# Reading a minibinder's interface with a Pseudomonas heme-binding protein

The target is a GlcG/HbpS family heme-binding protein from Pseudomonas.

Target sequence: MILTQSCLTLDLARHCLNATLQKASELNVRVSIAIVDVGGNLIHMAHMDGAPLQSRDIALNKALTAVGFGISTSQWQSRLERCSTAVQRGLPAQPTIALFGGGEPFRLTSQVIGAIGVSGASEAIDCECALAAIARATELLDLEQ

Starting binder sequence: SVQDKKPDEYVVEEMEPKPGVRVRVYFPKNVPRRLRRPIKRFLRREYRRFGQFGLDFAVRFVRRLFAQ

This is the structural model for those sequences.
Amino acid sequence: MILTQSCLTLDLARHCLNATLQKASELNVRVSIAIVDVGGNLIHMAHMDGAPLQSRDIALNKALTAVGFGISTSQWQSRLERCSTAVQRGLPAQPTIALFGGGEPFRLTSQVIGAIGVSGASEAIDCECALAAIARATELLDLEQ
Amino acid sequence: SVQDKKPDEYVVEEMEPKPGVRVRVYFPKNVPRRLRRPIKRFLRREYRRFGQFGLDFAVRFVRRLFAQ
């Protein structure tokens, strides 16, 4: 029947990515950033000069994991503890899955409209950088209430 | 998932009900073309009034109008 799918725009993604770049610079770190839409399509990305090579794929995988499961990738440490041994071993081995912090869904009320992934620093710093994008999105989306 | 549907089963139209958010509307081909714009206008209006909750309500309402 009639279906709808809400997604963040590229213009919003640009503002959010800039907020992450600014946070990374303030923290003196070099990261890769990927922003995906609700379908998991890459819509915006950056790879800071000097960021680790592997961070590009890891950032994308964090974004895909966040949009796919609809939760912060930082939640997976505790969620895996409640899973069977088969899941604990098998889920992290799946392609495109990253079950550690730095992936955050963009939300419109309770609905996921995309996600960001950040990789290249410590897990905690990757999370801070990703959350800067979420905060920026919330500001911009709330201004038009 | 709407991404699993064959492209020719739906007509896809887009709207931007607020800055920063794009909504793809998938119309089954049995929905008359002349109704697409009025339906999009209704969905956009309910979004503007009640946010995502209003959009979800409006979609359910429209589905009931076209139920088989």

Every structure and binding change described here is a computational prediction, not an experimental observation.

## The binder's second helix and second strand

Trial 1. Should we expect Q52Y to boost binding?

Prediction: No, expect a decline. In the starting design, Q52 on the binder's second helix hydrogen-bonds to target S6 and Q111 and rests against the latter. The tyrosine variant cannot be placed reliably on the target, so its contacts are unknown, though a bulky ring may be hard to fit here. The starting design remains the incumbent, the best design so far.

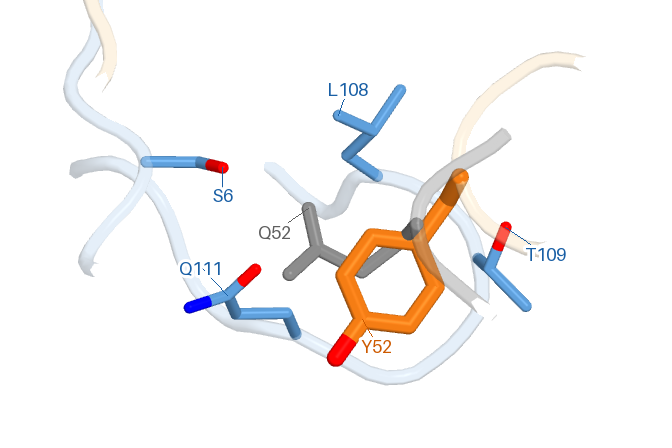
Q52Y near target S6, L108, T109 and Q111, with the old side chain in gray, the new one in orange and target residues in blue. In every panel, a dashed line is a polar contact in that particular model; the text goes by what most predictions agree on, which may be fewer bonds.

Trial 2. Following R63N, how does the binder compare with the incumbent?

Prediction: It binds better. On the second helix, arginine and asparagine both lie against target M1 and hydrogen-bond to the backbone of target I2, so the contacts do not explain the gain. Perhaps the shorter side chain gives up less freedom to make that bond. R63N is carried forward.

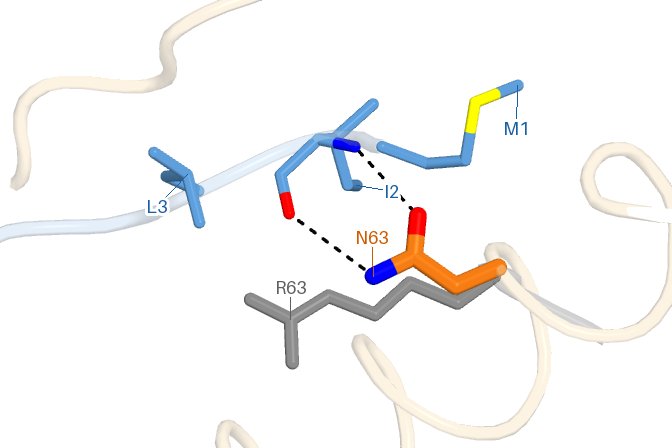
R63N beside target M1, I2 and L3.

Trial 3. What is the binding outcome of V23I+N63R?

Prediction: Greatly impaired binding. Binder V23, on the second strand, sits against target T4 and S6, while the new variant has no dependable bound structure. N63R undoes the previous gain, but the size of the loss suggests that isoleucine also hurts, possibly by crowding the strand. Neither swap is kept.

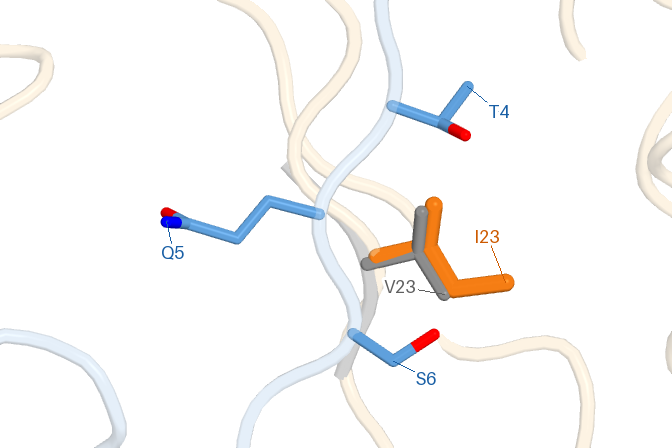
V23I with target T4, Q5 and S6.

Trial 4. Does Q52V leave binding increased, decreased or unchanged?

Prediction: About unchanged. Valine gives up glutamine's hydrogen bond to target S6 and its contact with Q111, and leans on target L108 instead. The new nonpolar contact may offset the lost polar one. The incumbent keeps Q52.

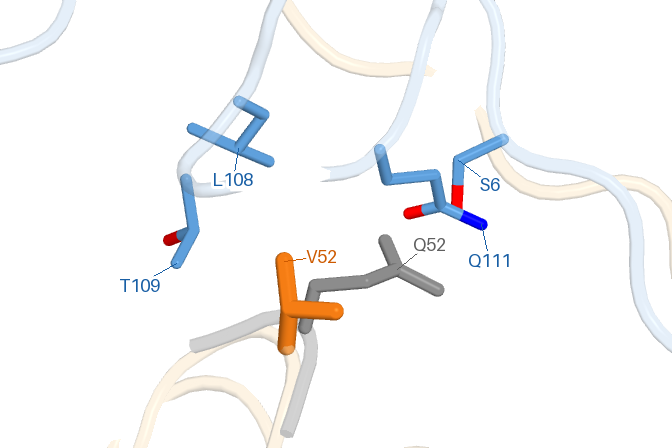
Q52V among target S6, L108, T109 and Q111.

## The first helix and the loop between the strands

Trial 5. Does K18R+I39N favor binding or disfavor it?

Prediction: It strongly disfavors it. In the binder's loop, arginine preserves lysine's hydrogen bond to the backbone of target L141 and its contact with E144, and adds packing against L141. On the first helix, I39 grazes target I2, whereas asparagine makes no lasting contact.

These small shifts hardly explain so large a loss. A polar residue at position 39 might unsettle the binder's own core, but neither swap is tested alone. Both are dropped.

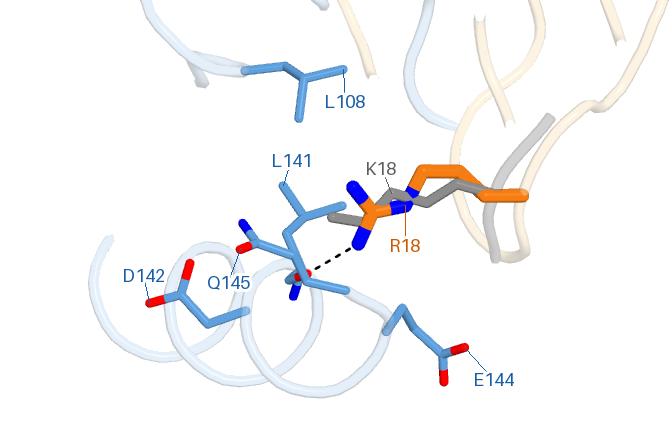
K18R near target L108, L141, D142, E144 and Q145.

Trial 6. What should we expect from Y47F relative to the incumbent?

Prediction: Binding is likely improved. Either ring reaches from the first helix to target L108, and the only chemical difference is tyrosine's hydroxyl. The contacts show no cause, but a wholly nonpolar ring may be more comfortable against a leucine. Y47F joins the incumbent.

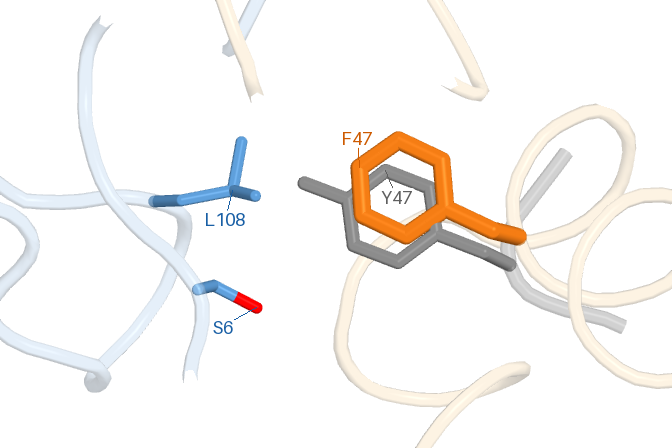
Y47F beside target S6 and L108.

## Along the paired strands

Trial 7. Is Y26K+F27M likely to boost binding?

Prediction: No, a decline is likely. Both positions lie on the binder's second strand, which pairs with a strand near the target's N-terminus. Lysine keeps the backbone hydrogen bond with target L3 but loses tyrosine's packing there, and methionine only brushes target I2, where phenylalanine sat firmly.

Binder Y10 also loses its hold on L3, although binder I39 settles against I2. Thinner cover over these hydrophobic target residues is a plausible cause, with each swap's share unknown. The incumbent stands.

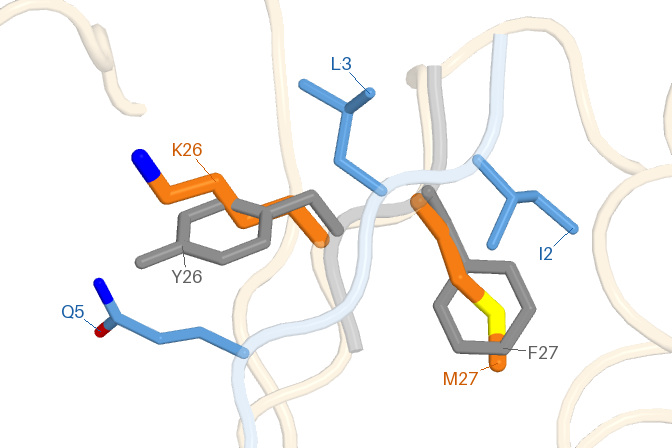
Y26K+F27M with target I2, L3 and Q5.

Trial 8. With K5V+V21I, how does the binder measure up to the incumbent?

Prediction: It binds better. On the second strand, V21 meets target L108, and the longer isoleucine reaches target L141 as well. Loop position 5 goes from no stable contact to a light touch on target L3, while binder Y10 loses its packing there. Bridging the leucines at 108 and 141 is an appealing explanation, but the gain belongs to the pair. Both swaps are carried forward.

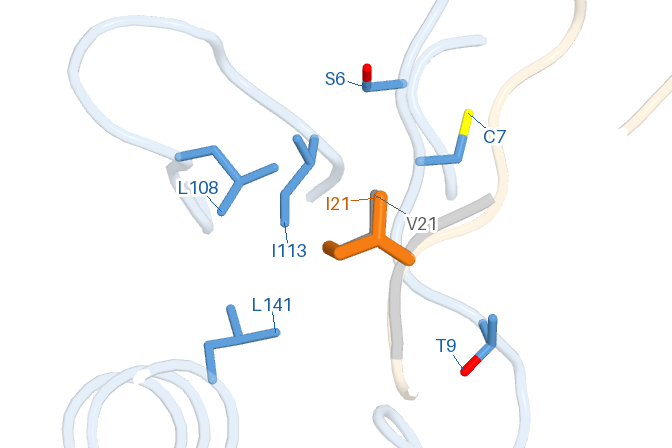
V21I among target S6, C7, T9, L108, I113 and L141.

Trial 9. How does binding fare with I21L+L43Y?

Prediction: Impaired binding. Leucine at position 21 still reaches target L108 and L141. On the first helix, tyrosine presses against target I2 and T4, which L43 only skimmed.

Elsewhere, binder R22 loses its salt bridge to target D37 and its packing with C7, and binder P19 leaves target E144. Binder R24, V31 and Q52 gain contact with target C7, I2 and T109, respectively. Such scattered changes suggest that the new shapes shift the overall fit. Neither swap stays.

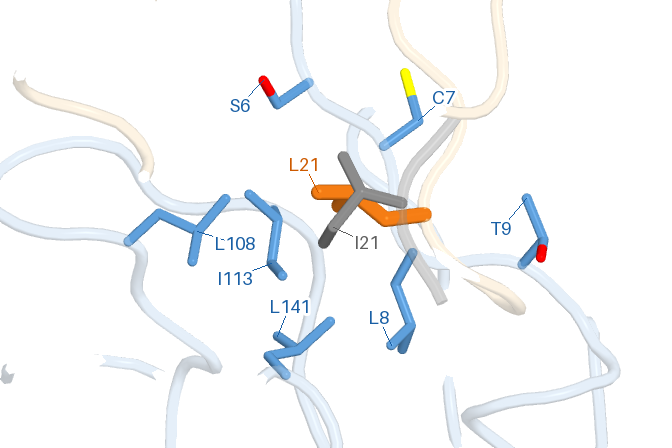
I21L with nearby target residues, including L108, I113 and L141.

## The target's two ends

Trial 10. Is binding increased, decreased or unchanged by Y10I+N63V?

Prediction: Sharply decreased. Valine still lies against target M1 and I2, but its side chain cannot make asparagine's hydrogen bond to the I2 backbone. On the first strand, isoleucine loses Y10's faint contacts with target M1 and L3.

Binder V2, R22 and V59 also lose their packing with target Q5, T9 and I2, respectively, while binder V31 gains contact with I2. The missing hydrogen bond is a reasonable suspect, though Y10I may contribute. Both swaps are discarded.

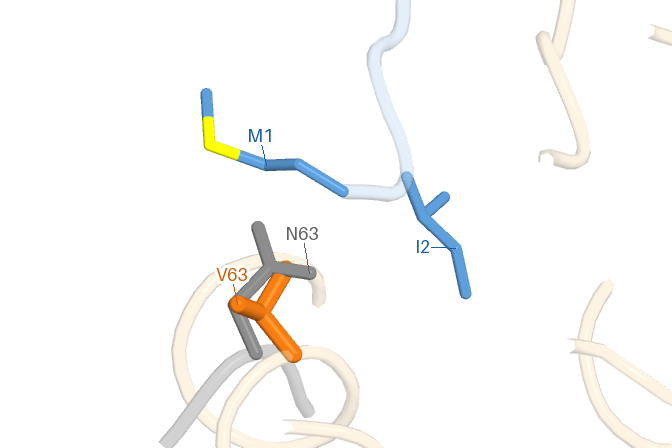
N63V beside target M1 and I2.

Trial 11. Does K18I+F66L work for binding or against it?

Prediction: It works for it. Isoleucine in the loop gives up lysine's hydrogen bond to the backbone of target L141 and its packing with L141 and E144, leaving only a glancing touch on L141. On the second helix, leucine just reaches target I2, where F66 had no consistent contact, and binder V59 slips off I2. The contacts do not account for this gain, and neither swap can be credited alone. Both enter the incumbent.

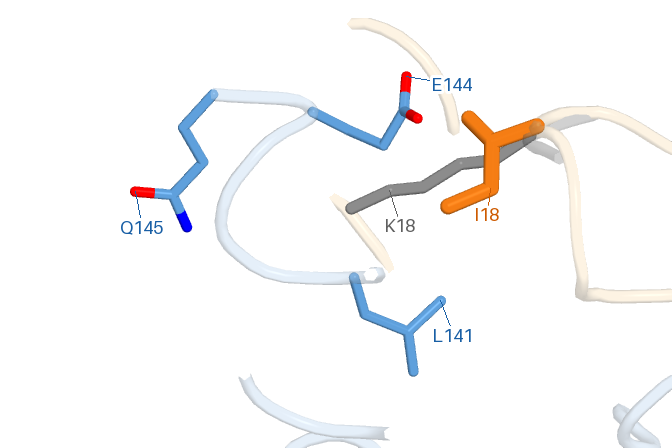
K18I near target L141, E144 and Q145.

Trial 12. What is the expected outcome of V25I against the incumbent?

Prediction: Binding is likely comparable. Valine and isoleucine both rest on target T4 from the second strand. The extra carbon seems to fit without finding a new partner. V25 stays.

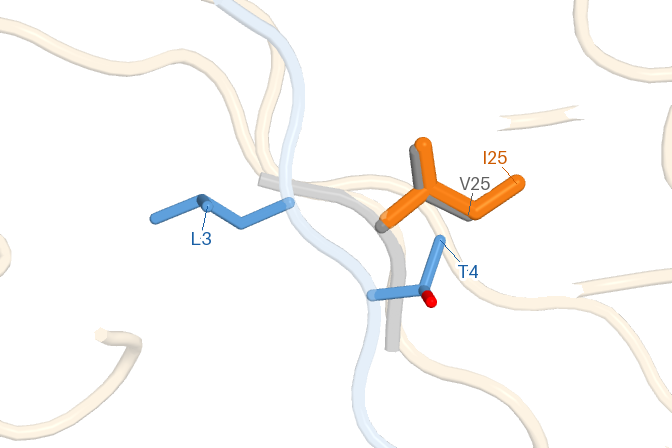
V25I beside target L3 and T4.

Trial 13. Should we expect a boost from V2L?

Prediction: No, expect little change in binding. In the binder's N-terminal loop, leucine keeps valine's contact with target Q5 and extends to target L3. Extra packing may be worth little so close to a potentially mobile chain end. The incumbent retains V2.

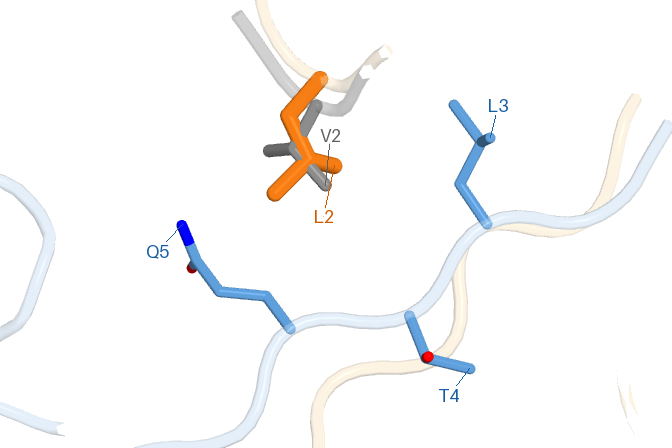
V2L with target L3, T4 and Q5.

Trial 14. After N63Y, how does the binder compare with the incumbent?

Prediction: It binds worse. Tyrosine stays against target M1 but loses both the packing with target I2 and the hydrogen bond to its backbone. Binder I39 moves onto I2, while binder V62 leaves it and binder V59 leaves target T4. Together with the arginine and valine variants, this suggests that position 63 suits a compact side chain able to bond to the target's backbone. N63 stays.

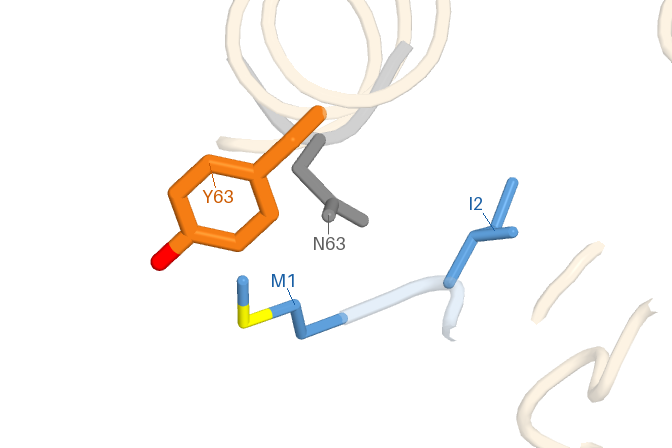
N63Y next to target M1 and I2.

## The edges of the interface

Trial 15. How would we describe binding after I18S+R22V?

Prediction: Essentially unchanged. Serine loses the loop's slight touch on target L141. On the second strand, valine preserves the backbone hydrogen bond with target C7 and adds packing against C7 and T9. Binder R24 gains a hydrogen bond to target Q5, contact with C7 and a salt bridge to D37. The added contacts bring no clear net benefit, and neither swap is adopted.

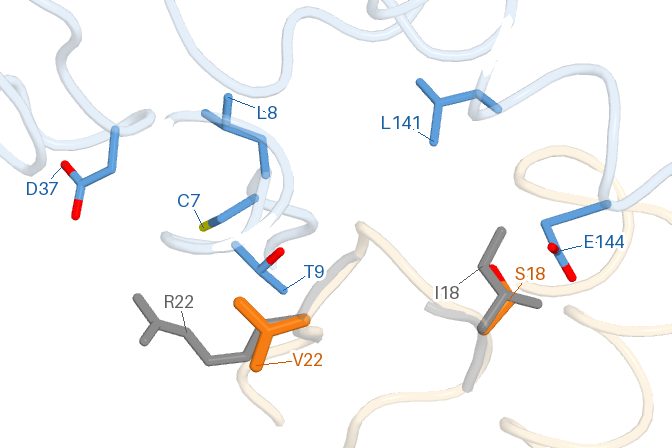
I18S+R22V with target C7, L8, T9, D37, L141 and E144.

Trial 16. Does L66V raise binding, lower it or leave it alone?

Prediction: It leaves it about the same. The shorter valine loses leucine's marginal contact with target I2. Binder V62 also parts from I2, while binder I39 closes in on it. Direct contact from position 66 therefore appears to matter little. L66 remains.

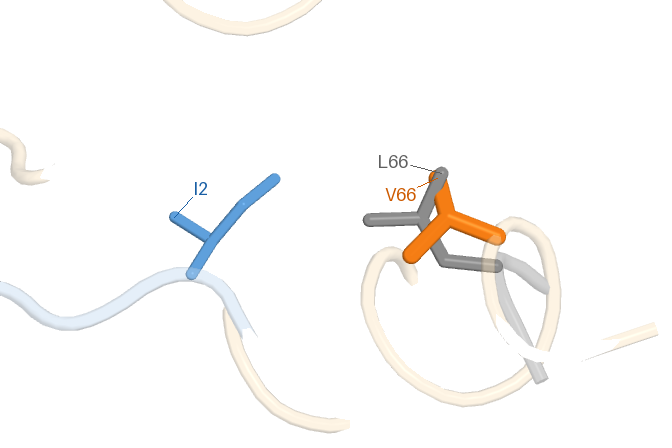
L66V near target I2.

Trial 17. Does Q52E favor binding or disfavor it?

Prediction: Neither, it seems. The incumbent's glutamine hydrogen-bonds to target S6 and nestles against L108 and Q111. Glutamate instead bonds to the backbone of target T109, S110 and Q111 and to the S110 side chain, and rests against T109 and Q111. The cost of stripping water from a charged group may cancel what those bonds offer. Q52 is retained.

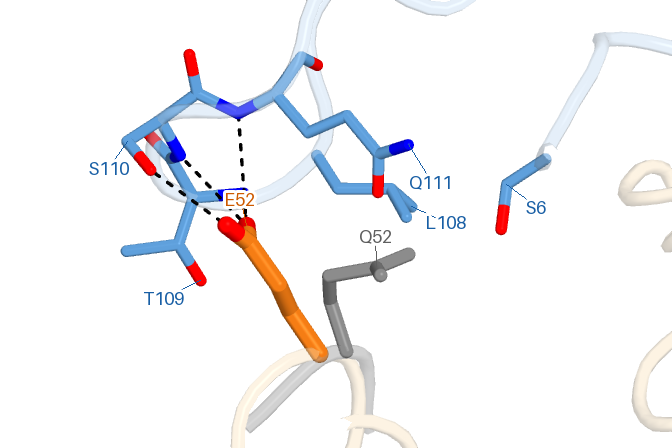
Q52E among target S6, L108, T109, S110 and Q111.

Trial 18. Where is E16T expected to land relative to the incumbent?

Prediction: Binding is likely comparable. E16, in the binder's loop, only grazes target T9, and threonine finds no regular partner. Nearby, binder I18 gains contact with target E144, and the backbone of binder P19 hydrogen-bonds to target T9. The loop seems able to adjust at little cost or benefit. The incumbent is unchanged.

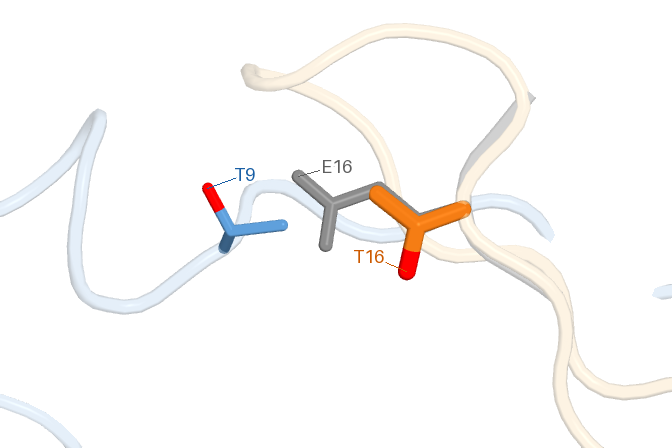
E16T near target T9.

## The whole interface

The best design overall is the incumbent from trial 11, carrying K5V+K18I+V21I+Y47F+R63N+F66L. It is predicted to bind far better than the starting design, and its interface is modelled with confidence.

Final binder sequence: SVQDVKPDEYVVEEMEPIPGIRVRVYFPKNVPRRLRRPIKRFLRREFRRFGQFGLDFAVRFVNRLLAQ

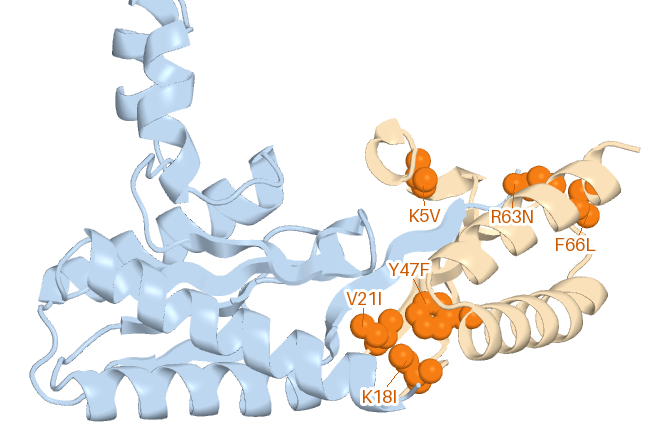
The final complex, with the target in pale blue, the binder in pale orange and side chains that differ from the start as orange spheres.

What does this target want from a binder? The predictions favor a strand laid alongside its N-terminal strand, with binder G20, R22, R24 and Y26 making backbone hydrogen bonds to target T9, C7, Q5 and L3, respectively. Modest nonpolar side chains sit over target T4: valine at binder position 23 and valine or isoleucine at 25, backed by L55 and V59 from the second helix.

At one end of that pairing, the predictions favor hydrophobic cover for target I2 and L3, supplied by the binder's aromatic Y26 and F27 along with P28 and V62. Position 63 does best with asparagine, short and able to hydrogen-bond to the target's backbone. At the other end, they favor phenylalanine at 47 against target L108, and the best design spans target L108 and L141 with isoleucine at 21. Only N63 and F47 show their benefit as single swaps.

There is some latitude at binder positions 2, 16, 52 and 66, where at least one alternative scarcely moves predicted binding. The predictions argue against tyrosine at 52 or 63 and against replacing the aromatics at 26 and 27 together. They also counsel caution with V23I and with the pairs K18R+I39N, I21L+L43Y and Y10I+N63V, where the blame cannot be divided. Overall, they favor side chains sized to fit around the paired strands over those that simply add contacts.